Designing a nanobody against a Myxococcales Hpt domain

The target, an Hpt domain-containing protein from Myxococcales, has this sequence: MNVVGYGDERDRARAKLGMLRERFAERLRDRLGELSGLVERAHQEPSAGVLAEAVGAAHRLAGTAGSYGYVEVGEAAAALERSLTRIAGGQDEWEAALGAMSRAREAGP

The starting binder, a nanobody of 114 residues, has this one: QVQLVETGGGLVQPGGSLRLSCTASGFTVSDAIMTWYRQAPGKQRELVAVIFGSEGVTNYTDSVRGRFTISRDNTKNMVYLQMNSLKPEDTAVYYCNVLDDDSWGQGTQVTVSS

Backbone model:
């Protein structure tokens, strides 16, 4: 007989969801740190490679952060992606990019 | 399932031109950040050109800016590298890839020699 009490299954589901959210928060802190480092390097010593990596990191964060409850991080990452892409295309959008990077870090865990 | 096949390399004289092609399958090139890298014998692979996602913004390493053009054809799911005013230092194996993907194809050899 594999019957488990209804309350036990609900409690396990809640605990599992909490663990998944904390694991994402740890990864999000790491990804925000990596992104901030890429943005700083691109600002100090721009290269096509560093800018491409920064855009890619911002893109992935924009696509995932909101689904785990970090909507403001996702929105800031999307704004950062747009600004960094324009910088890669030759436009001076660093004030906007650095502002978006700050908003992402302040909204993160 | 993701596959990228580079073609179009060859032997050209200095000042000549080549167009490299990259055929992509398993994903849509306009959803990705697509790159060309090159690797000369005994050197590390270096970024040559990038084309960003749906907006199609491009960027280049300084040594090829003004001579090379990255482009794409979304209806054929292909990426191109037009290489003009070729120099001996452009001699390398050229690779197409998705940014941050660490698996590489065989590439296509470009040799610029008199």
């Amino acid at each position: 007989m594999n019957v488990v009490g209804y309350g036990d299954e609900r409690d396990r589901a809640r605990a599992k969801l909490g663990m998944l959210r904390e694991r994402f928060a740890e990864r999000l802190r790491d990804r925000l740190g990596e992104l901030s480092g890429l943005v700083e390097r691109a600002h100090q010593e721009p290269s096509a490679g560093v800018l491409a990596e920064a855009v890619g990191a911002a893109h992935r964060l924009a696509g995932t952060a909101g689904s785990y409850g970090y909507v403001e991080v996702g929105e800031a990452a999307a704004a950062l992606e747009r600004s960094l892409t324009r910088i890669a295309g030759g436009q001076d959008e660093w004030e906007a990019a650095l502002g978006a990077m700050s908003r992402a870090r302040e909204a993160g865990p | 399932q993701v596959q990228l096949v580079e073609t179009g390399g060859g032997l050209v004289q200095p000042g000549g031109s080549l167009r490299l092609s990259c055929t992509a399958s398993g994903f849509t090139v306009s959803d990705a950040i697509m790159t060309w890298y090159r690797q000369a014998p005994g050197k590390q692979r270096e970024l040559v050109a990038v084309i960003f996602g749906s907006e199609g913004v491009t960027n280049y390493t300084d040594s090829v800016r003004g001579r090379f053009t990255i482009s794409r054809d979304n209806t054929k799911n292909m990426v191109y590298l037009q290489m003009n005013s070729l120099k001996p230092e452009d001699t390398a194996v050229y690779y197409c890839n998705v940014l941050d993907d660490d698996s590489w194809g065989q590439g296509t050899q470009v040799t610029v020699s008199s």

The site is helical. One stretch of the target, from Ala48 to Arg60, offers small or nonpolar residues such as Ala52, Val55 and Gly56. Another, from Glu81 to Gly89, offers Thr85 and Ala88 alongside charged side chains. The nanobody meets this surface with Ile33 in CDR1, framework Leu47, Phe52, Val57 and Asn59 in CDR2, and Leu99 and Asp100 in CDR3. Numbering is sequential along each chain and follows no antibody scheme.

All structures and binding outcomes here are computed, not measured. Each step edits the best design so far and is compared with it.

What does F52W do in CDR2? It is predicted to be deleterious. The binder's Phe52 lies against the target's Ala52, Val55, Thr85 and Ala88, spanning both helical stretches. With tryptophan, the complex cannot be modelled confidently. The double ring may be too bulky for this space.

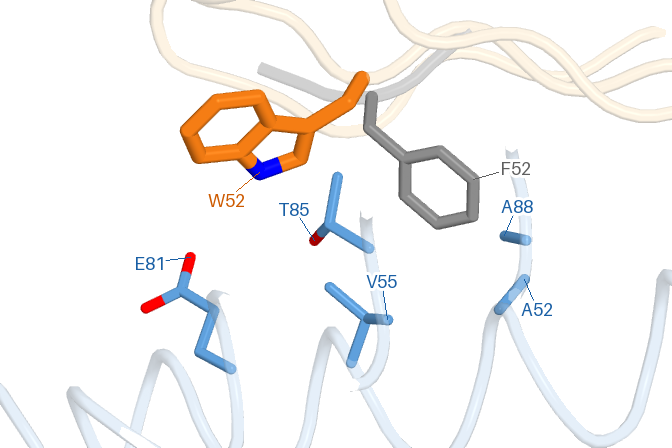
F52W laid onto the earlier pose near target Ala52, Val55, Thr85 and Ala88, with the old side chain gray, the new one orange and the target's residues blue. Here and below, any dashes link polar atoms that lie close in one sampled model; some don't hold up in repeat predictions, and the text doesn't count them.

How does I33L fare in CDR1? The calculation disfavors it. The binder's Ile33 rests against target Val55, while the leucine variant has no reliable placement. Leucine is equally large and similarly greasy but branches farther from the backbone, so shape probably matters here.

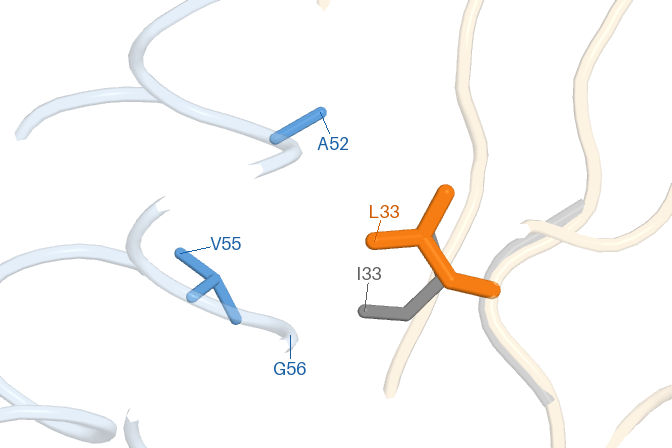
I33L overlaid on the earlier pose, with target Ala52, Val55 and Gly56.

What about I33A at the same position? The predicted effect is negative, and the binding mode becomes uncertain. A lone methyl group probably cannot cover target Val55 as isoleucine does.

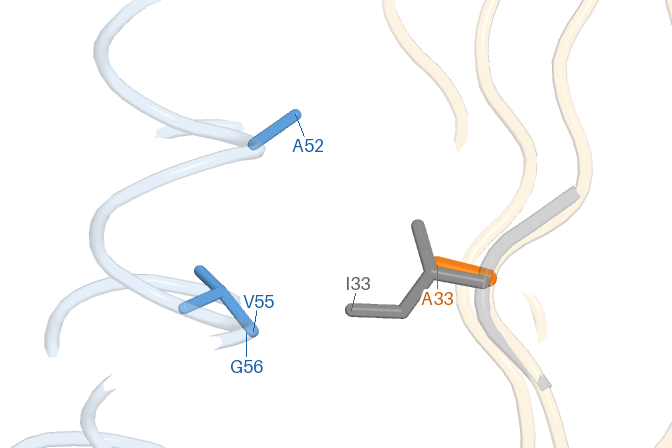
I33A overlaid on the earlier pose, beside target Ala52, Val55 and Gly56.

What happens with E55H+D100Q, in CDR2 and CDR3? The pair is disfavored by the calculation. The binder's Glu55 only grazes target Thr85, but its Asp100 forms a salt bridge with target Arg60, which neutral glutamine cannot reproduce. No trustworthy complex emerges. Since both acids go at once, neither edit can be blamed alone.

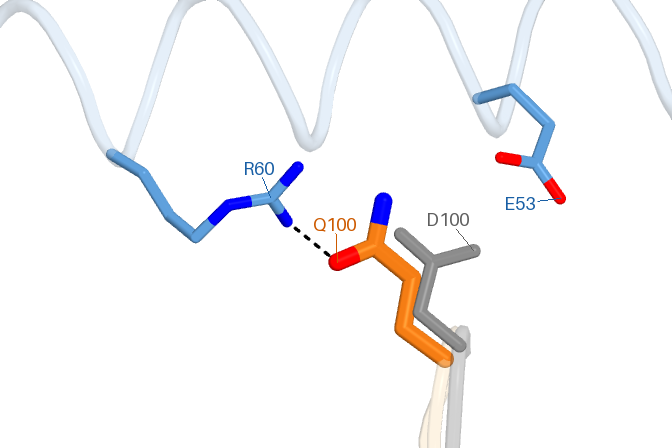
D100Q with target Glu53 and Arg60.

How does CDR3 respond to L99W? This edit is predicted to be deleterious. The binder's Leu99 leans on target Ala52, whereas the tryptophan variant finds no dependable position. A broad, rigid ring may be hard to fit so close to the helix.

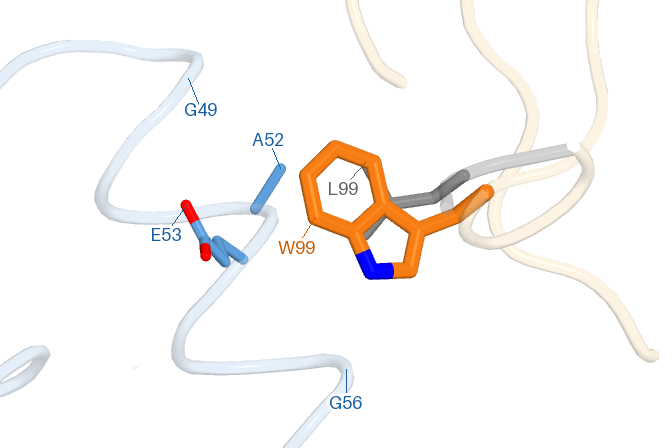
L99W near target Gly49, Ala52, Glu53 and Gly56.

What comes of E55Q+T58R, both in CDR2? The predicted effect is negative. The original residues lie at the rim, Glu55 brushing target Thr85 and Thr58 brushing target Ala88 and Gly89. Afterward the docking is uncertain. Making the loop more positive near the target's Arg82 and Arg86 could be unhelpful, though these light contacts do not settle the cause.

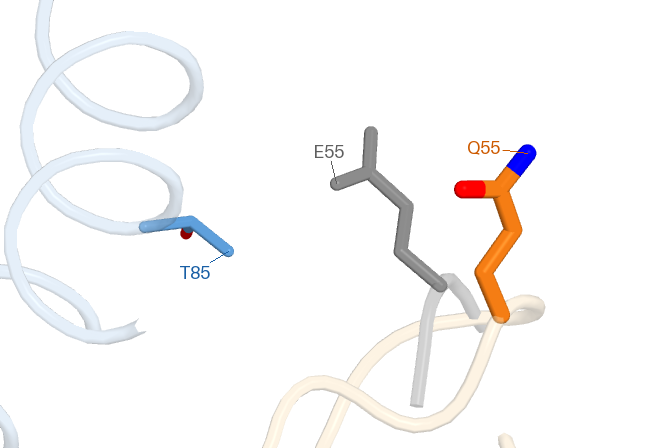
E55Q superimposed on the earlier pose, beside target Thr85.

Where does F52G lead? The calculation disfavors it and cannot place the binder with confidence. Glycine removes the ring that covered target Ala52, Val55, Thr85 and Ala88, probably leaving a gap in the interface and a looser CDR2.

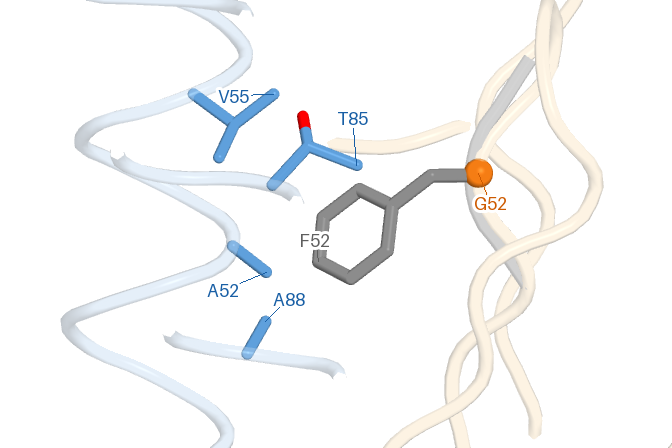
F52G superimposed on the earlier pose, with target Ala52, Val55, Thr85 and Ala88.

What is the effect of N59M in CDR2? It is predicted to be deleterious. The binder's Asn59 sits against target Ala48 and Ala88, and with methionine the arrangement is in doubt. Two alanines might seem to invite a nonpolar partner, but the space may suit a short amide better than a long, flexible chain.

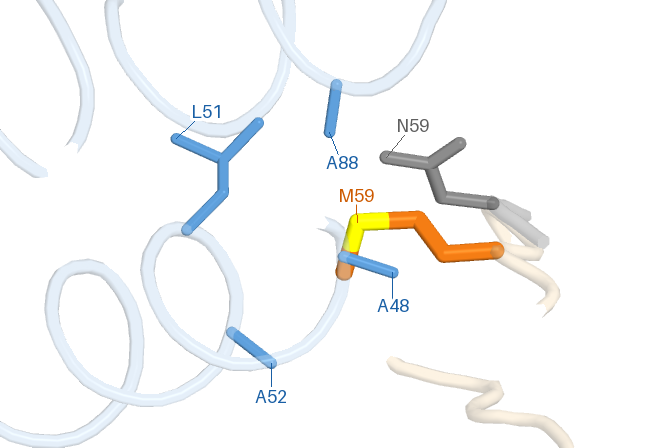
N59M among target Ala48, Leu51, Ala52 and Ala88.

What does L99R do in CDR3? Its predicted effect is negative. Leucine's contact with target Ala52 gives way to an unresolved binding mode. Although target Glu53 is nearby, a long, charged side chain is probably a poor cover for an alanine methyl.

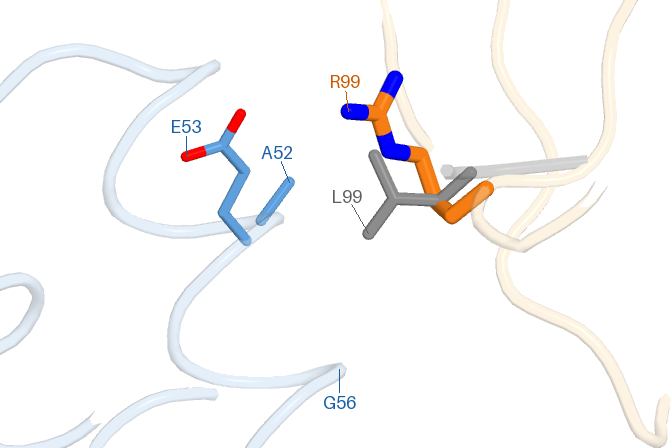
L99R set onto the earlier pose, near target Ala52, Glu53 and Gly56.

How does V50K fare in CDR2? It is disfavored by the calculation. The binder's Val50 has only a glancing contact with target Ala52, yet the lysine variant yields no convincing complex. Lysine may crowd the interface or bury a charge there.

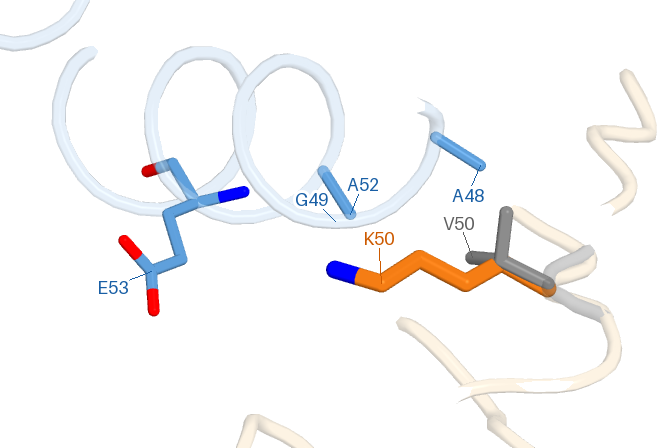
V50K set onto the earlier pose, with target Ala48, Gly49, Ala52 and Glu53.

What happens with F52Y in CDR2? It is predicted to be strongly beneficial, and the variant becomes the best design so far. The binder's Tyr52 covers the same target residues as phenylalanine: Ala52, Val55, Thr85 and Ala88. Tyrosine keeps the flat ring and adds a hydroxyl that could hydrogen-bond, but the unchanged contacts do not explain so large a gain.

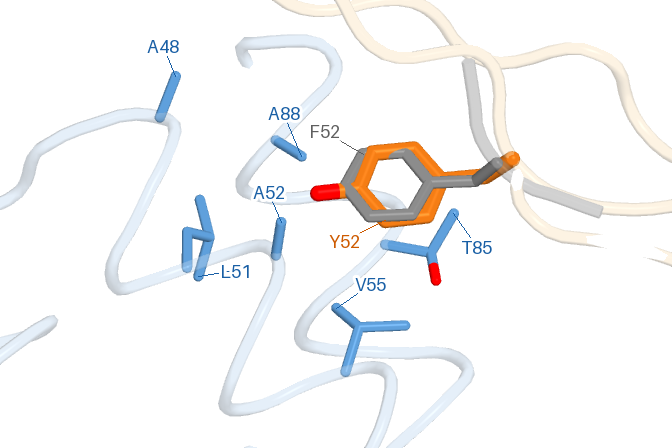
F52Y with target Ala48, Leu51, Ala52, Val55, Thr85 and Ala88.

How does I33L behave with Tyr52 in place? The predicted effect is strongly negative. In this background the binder's Ile33 only skims target Val55 and Gly56, yet leucine again leaves the complex poorly defined. Such faint contacts hardly account for the loss, so isoleucine may also help to shape the binder's own surface.

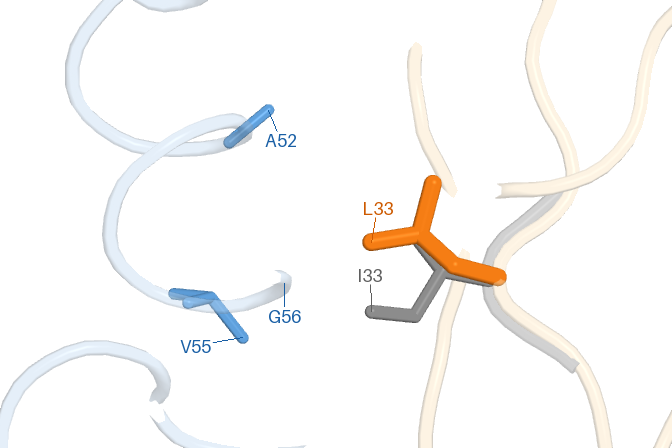
I33L overlaid on the earlier pose, near target Ala52, Val55 and Gly56.

And N59M in the same background? The calculation strongly disfavors it. The binder's Asn59 still nestles against target Ala48 and Ala88, and methionine again gives no secure placement. The repeat suggests a local preference for asparagine, whichever of the two rings occupies position 52.

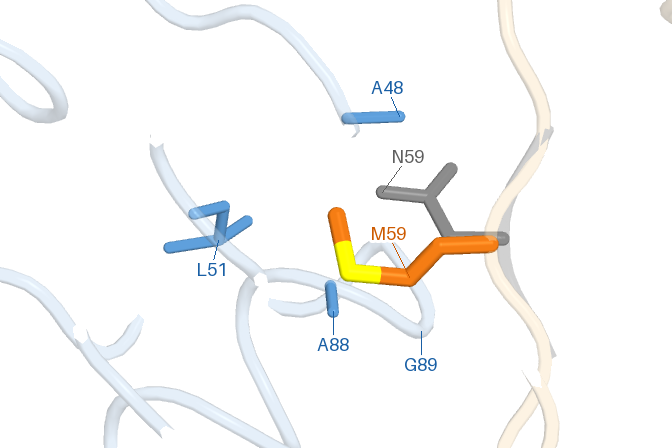
N59M overlaid on the earlier pose, with target Ala48, Leu51, Ala88 and Gly89.

What do the CDR2 edits Y52L+V57I produce? Together they are predicted to be highly deleterious. The binder gives up its ring over target Ala52, Val55, Thr85 and Ala88, and enlarges the valine that touches target Thr85. No reliable complex results. Both replacements are hydrophobic, which points to shape, but this step cannot separate them.

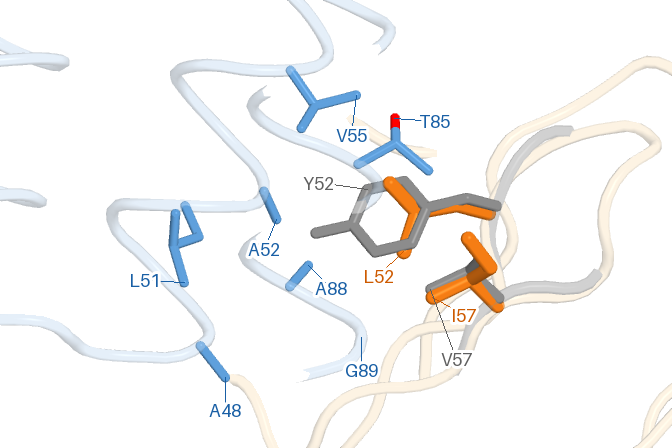
Y52L+V57I near target Ala52, Val55, Thr85 and Ala88.

What about Y52F+D100P, in CDR2 and CDR3? The pair is predicted to be neutral and is not carried forward. Phenylalanine keeps tyrosine's contacts. The binder's Pro100 gives up the salt bridge but lies against target Gly56 and Arg60, and hydrogen-bonds to Arg60 through its backbone. Binder Ile33 also gains contact with target Val55 and His59, and binder Leu47 with target Gly49.

This variant is simply the starting design with Pro100, yet it is level with the tyrosine design. Proline therefore appears to make up for the missing hydroxyl, and an acid at position 100 seems not to be essential.

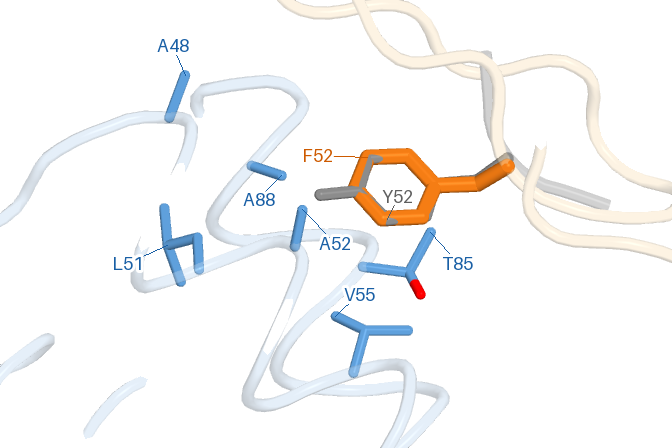
Y52F with target Ala48, Leu51, Ala52, Val55, Thr85 and Ala88.

What does Y52L do by itself? The predicted effect is strongly negative, with no dependable binding mode, so this edit suffices for a large loss without V57I. Leucine probably cannot span target Ala52, Val55, Thr85 and Ala88 as a flat, six-membered ring does.

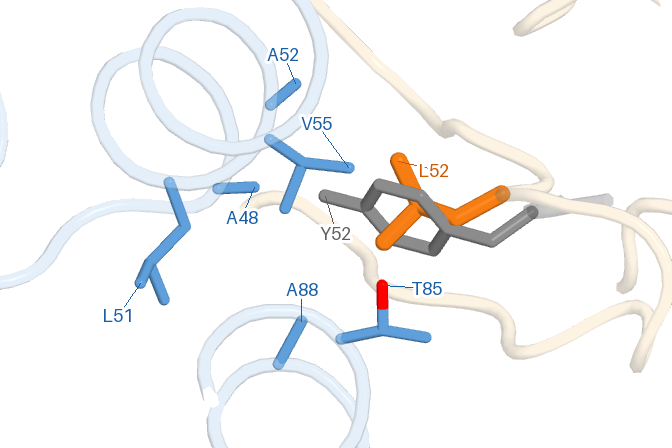
Y52L beside target Ala52, Val55, Thr85 and Ala88.

How does CDR2 take V57K+N59L? The calculation disfavors the pair by a wide margin. The binder's Val57 touches target Thr85 and its Asn59 touches target Ala48 and Ala88, but the variant cannot be positioned reliably. Lysine brings positive charge toward the target's arginines, and leucine, like methionine, removes the amide. Either could be responsible.

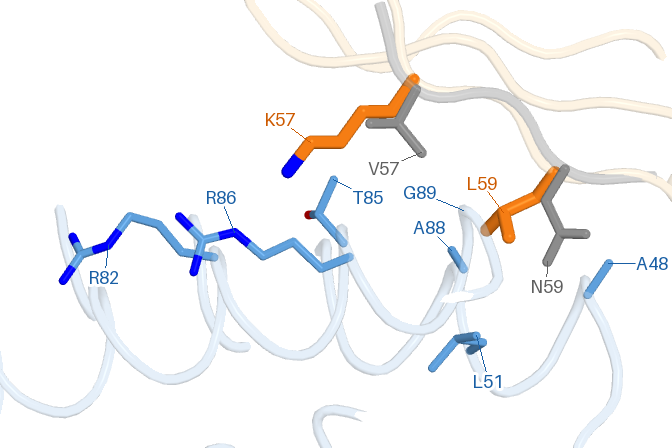
V57K+N59L laid onto the earlier pose, near target Ala48, Arg82, Thr85, Arg86 and Ala88.

What follows from S54I+L99I, in CDR2 and CDR3? The pair is predicted to be beneficial, and both edits join Tyr52 in the best design so far. Binder position 54 has no persistent target contact before or after, and Ile99 rests on target Ala52 as leucine did. The gains appear elsewhere: the binder's Ile33, Leu47 and Asp100 settle against target Val55, Gly49 and Arg60, respectively. Branching near the backbone may steady the loops, but neither edit can take the credit alone.

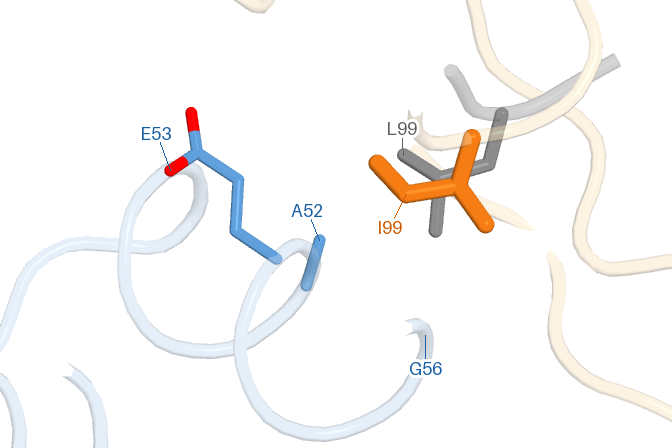
L99I with target Ala52, Glu53 and Gly56.

What does G53S do in CDR2? It is favored by the calculation and is kept. The binder's Gly53 makes no lasting contact, while serine lightly touches target His59 and Glu81. Around it, binder Ile33 gains target His59, binder Ile54 reaches target Thr85, and binder Glu55 forms a salt bridge with target Arg86, although binder Leu47 loses target Gly49. Serine restricts the backbone more than glycine does, so it may hold CDR2 in a shape that brings its neighbors into play.

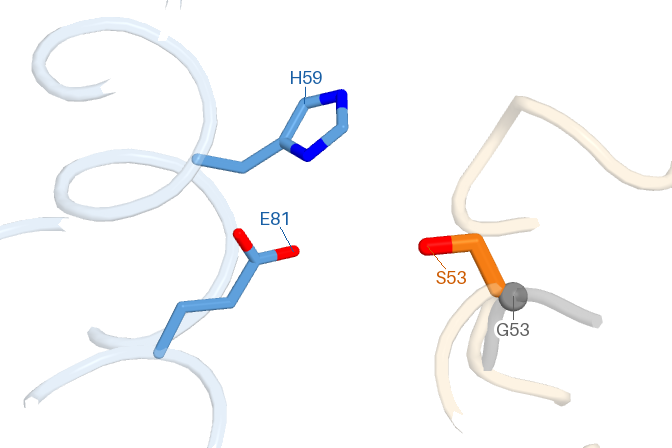
G53S beside target His59 and Glu81.

The best design overall carries F52Y+G53S+S54I+L99I and is strongly favored over the start by the calculation. Its sequence is: QVQLVETGGGLVQPGGSLRLSCTASGFTVSDAIMTWYRQAPGKQRELVAVIYSIEGVTNYTDSVRGRFTISRDNTKNMVYLQMNSLKPEDTAVYYCNVIDDDSWGQGTQVTVSS

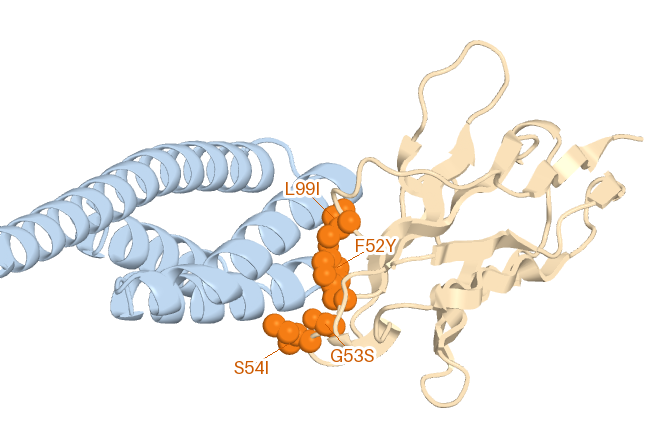
The whole final complex, with the target pale blue, the binder pale orange and the side chains that differ from the start shown as orange spheres.

What, then, does this target want from a binder? The final interface is modelled with confidence, and the predictions favor a single aromatic ring at its heart, covering target Ala52, Val55, Thr85 and Ala88. Tyrosine at binder position 52 serves best among the single edits, and in the final model it also hydrogen-bonds to the backbone of target Ala52.

Around that ring, the predictions favor compact, branched side chains. The binder's Ile33 meets target Val55 and His59, Ile99 meets Ala52, Val57 meets Thr85, and Leu47 meets Ala48. With serine at binder position 53, Ile54 lies along target Glu81, Arg82 and Thr85. Asparagine is preferred at binder position 59, where it fits against target Ala48 and Ala88 and hydrogen-bonds to the latter's backbone. At the edges, the binder's Glu55 and Asp100 pair with target Arg86 and Arg60, though proline offers another way to engage Arg60.

The predictions argue against tryptophan, leucine or glycine at binder position 52, leucine or alanine at 33, methionine at 59, tryptophan or arginine at 99, and lysine at 50. Paired edits that remove acids or add positive charge are also disfavored, with the individual causes unresolved. Overall, they favor a closely fitted nonpolar center, with acidic partners for the target's arginines at the rim.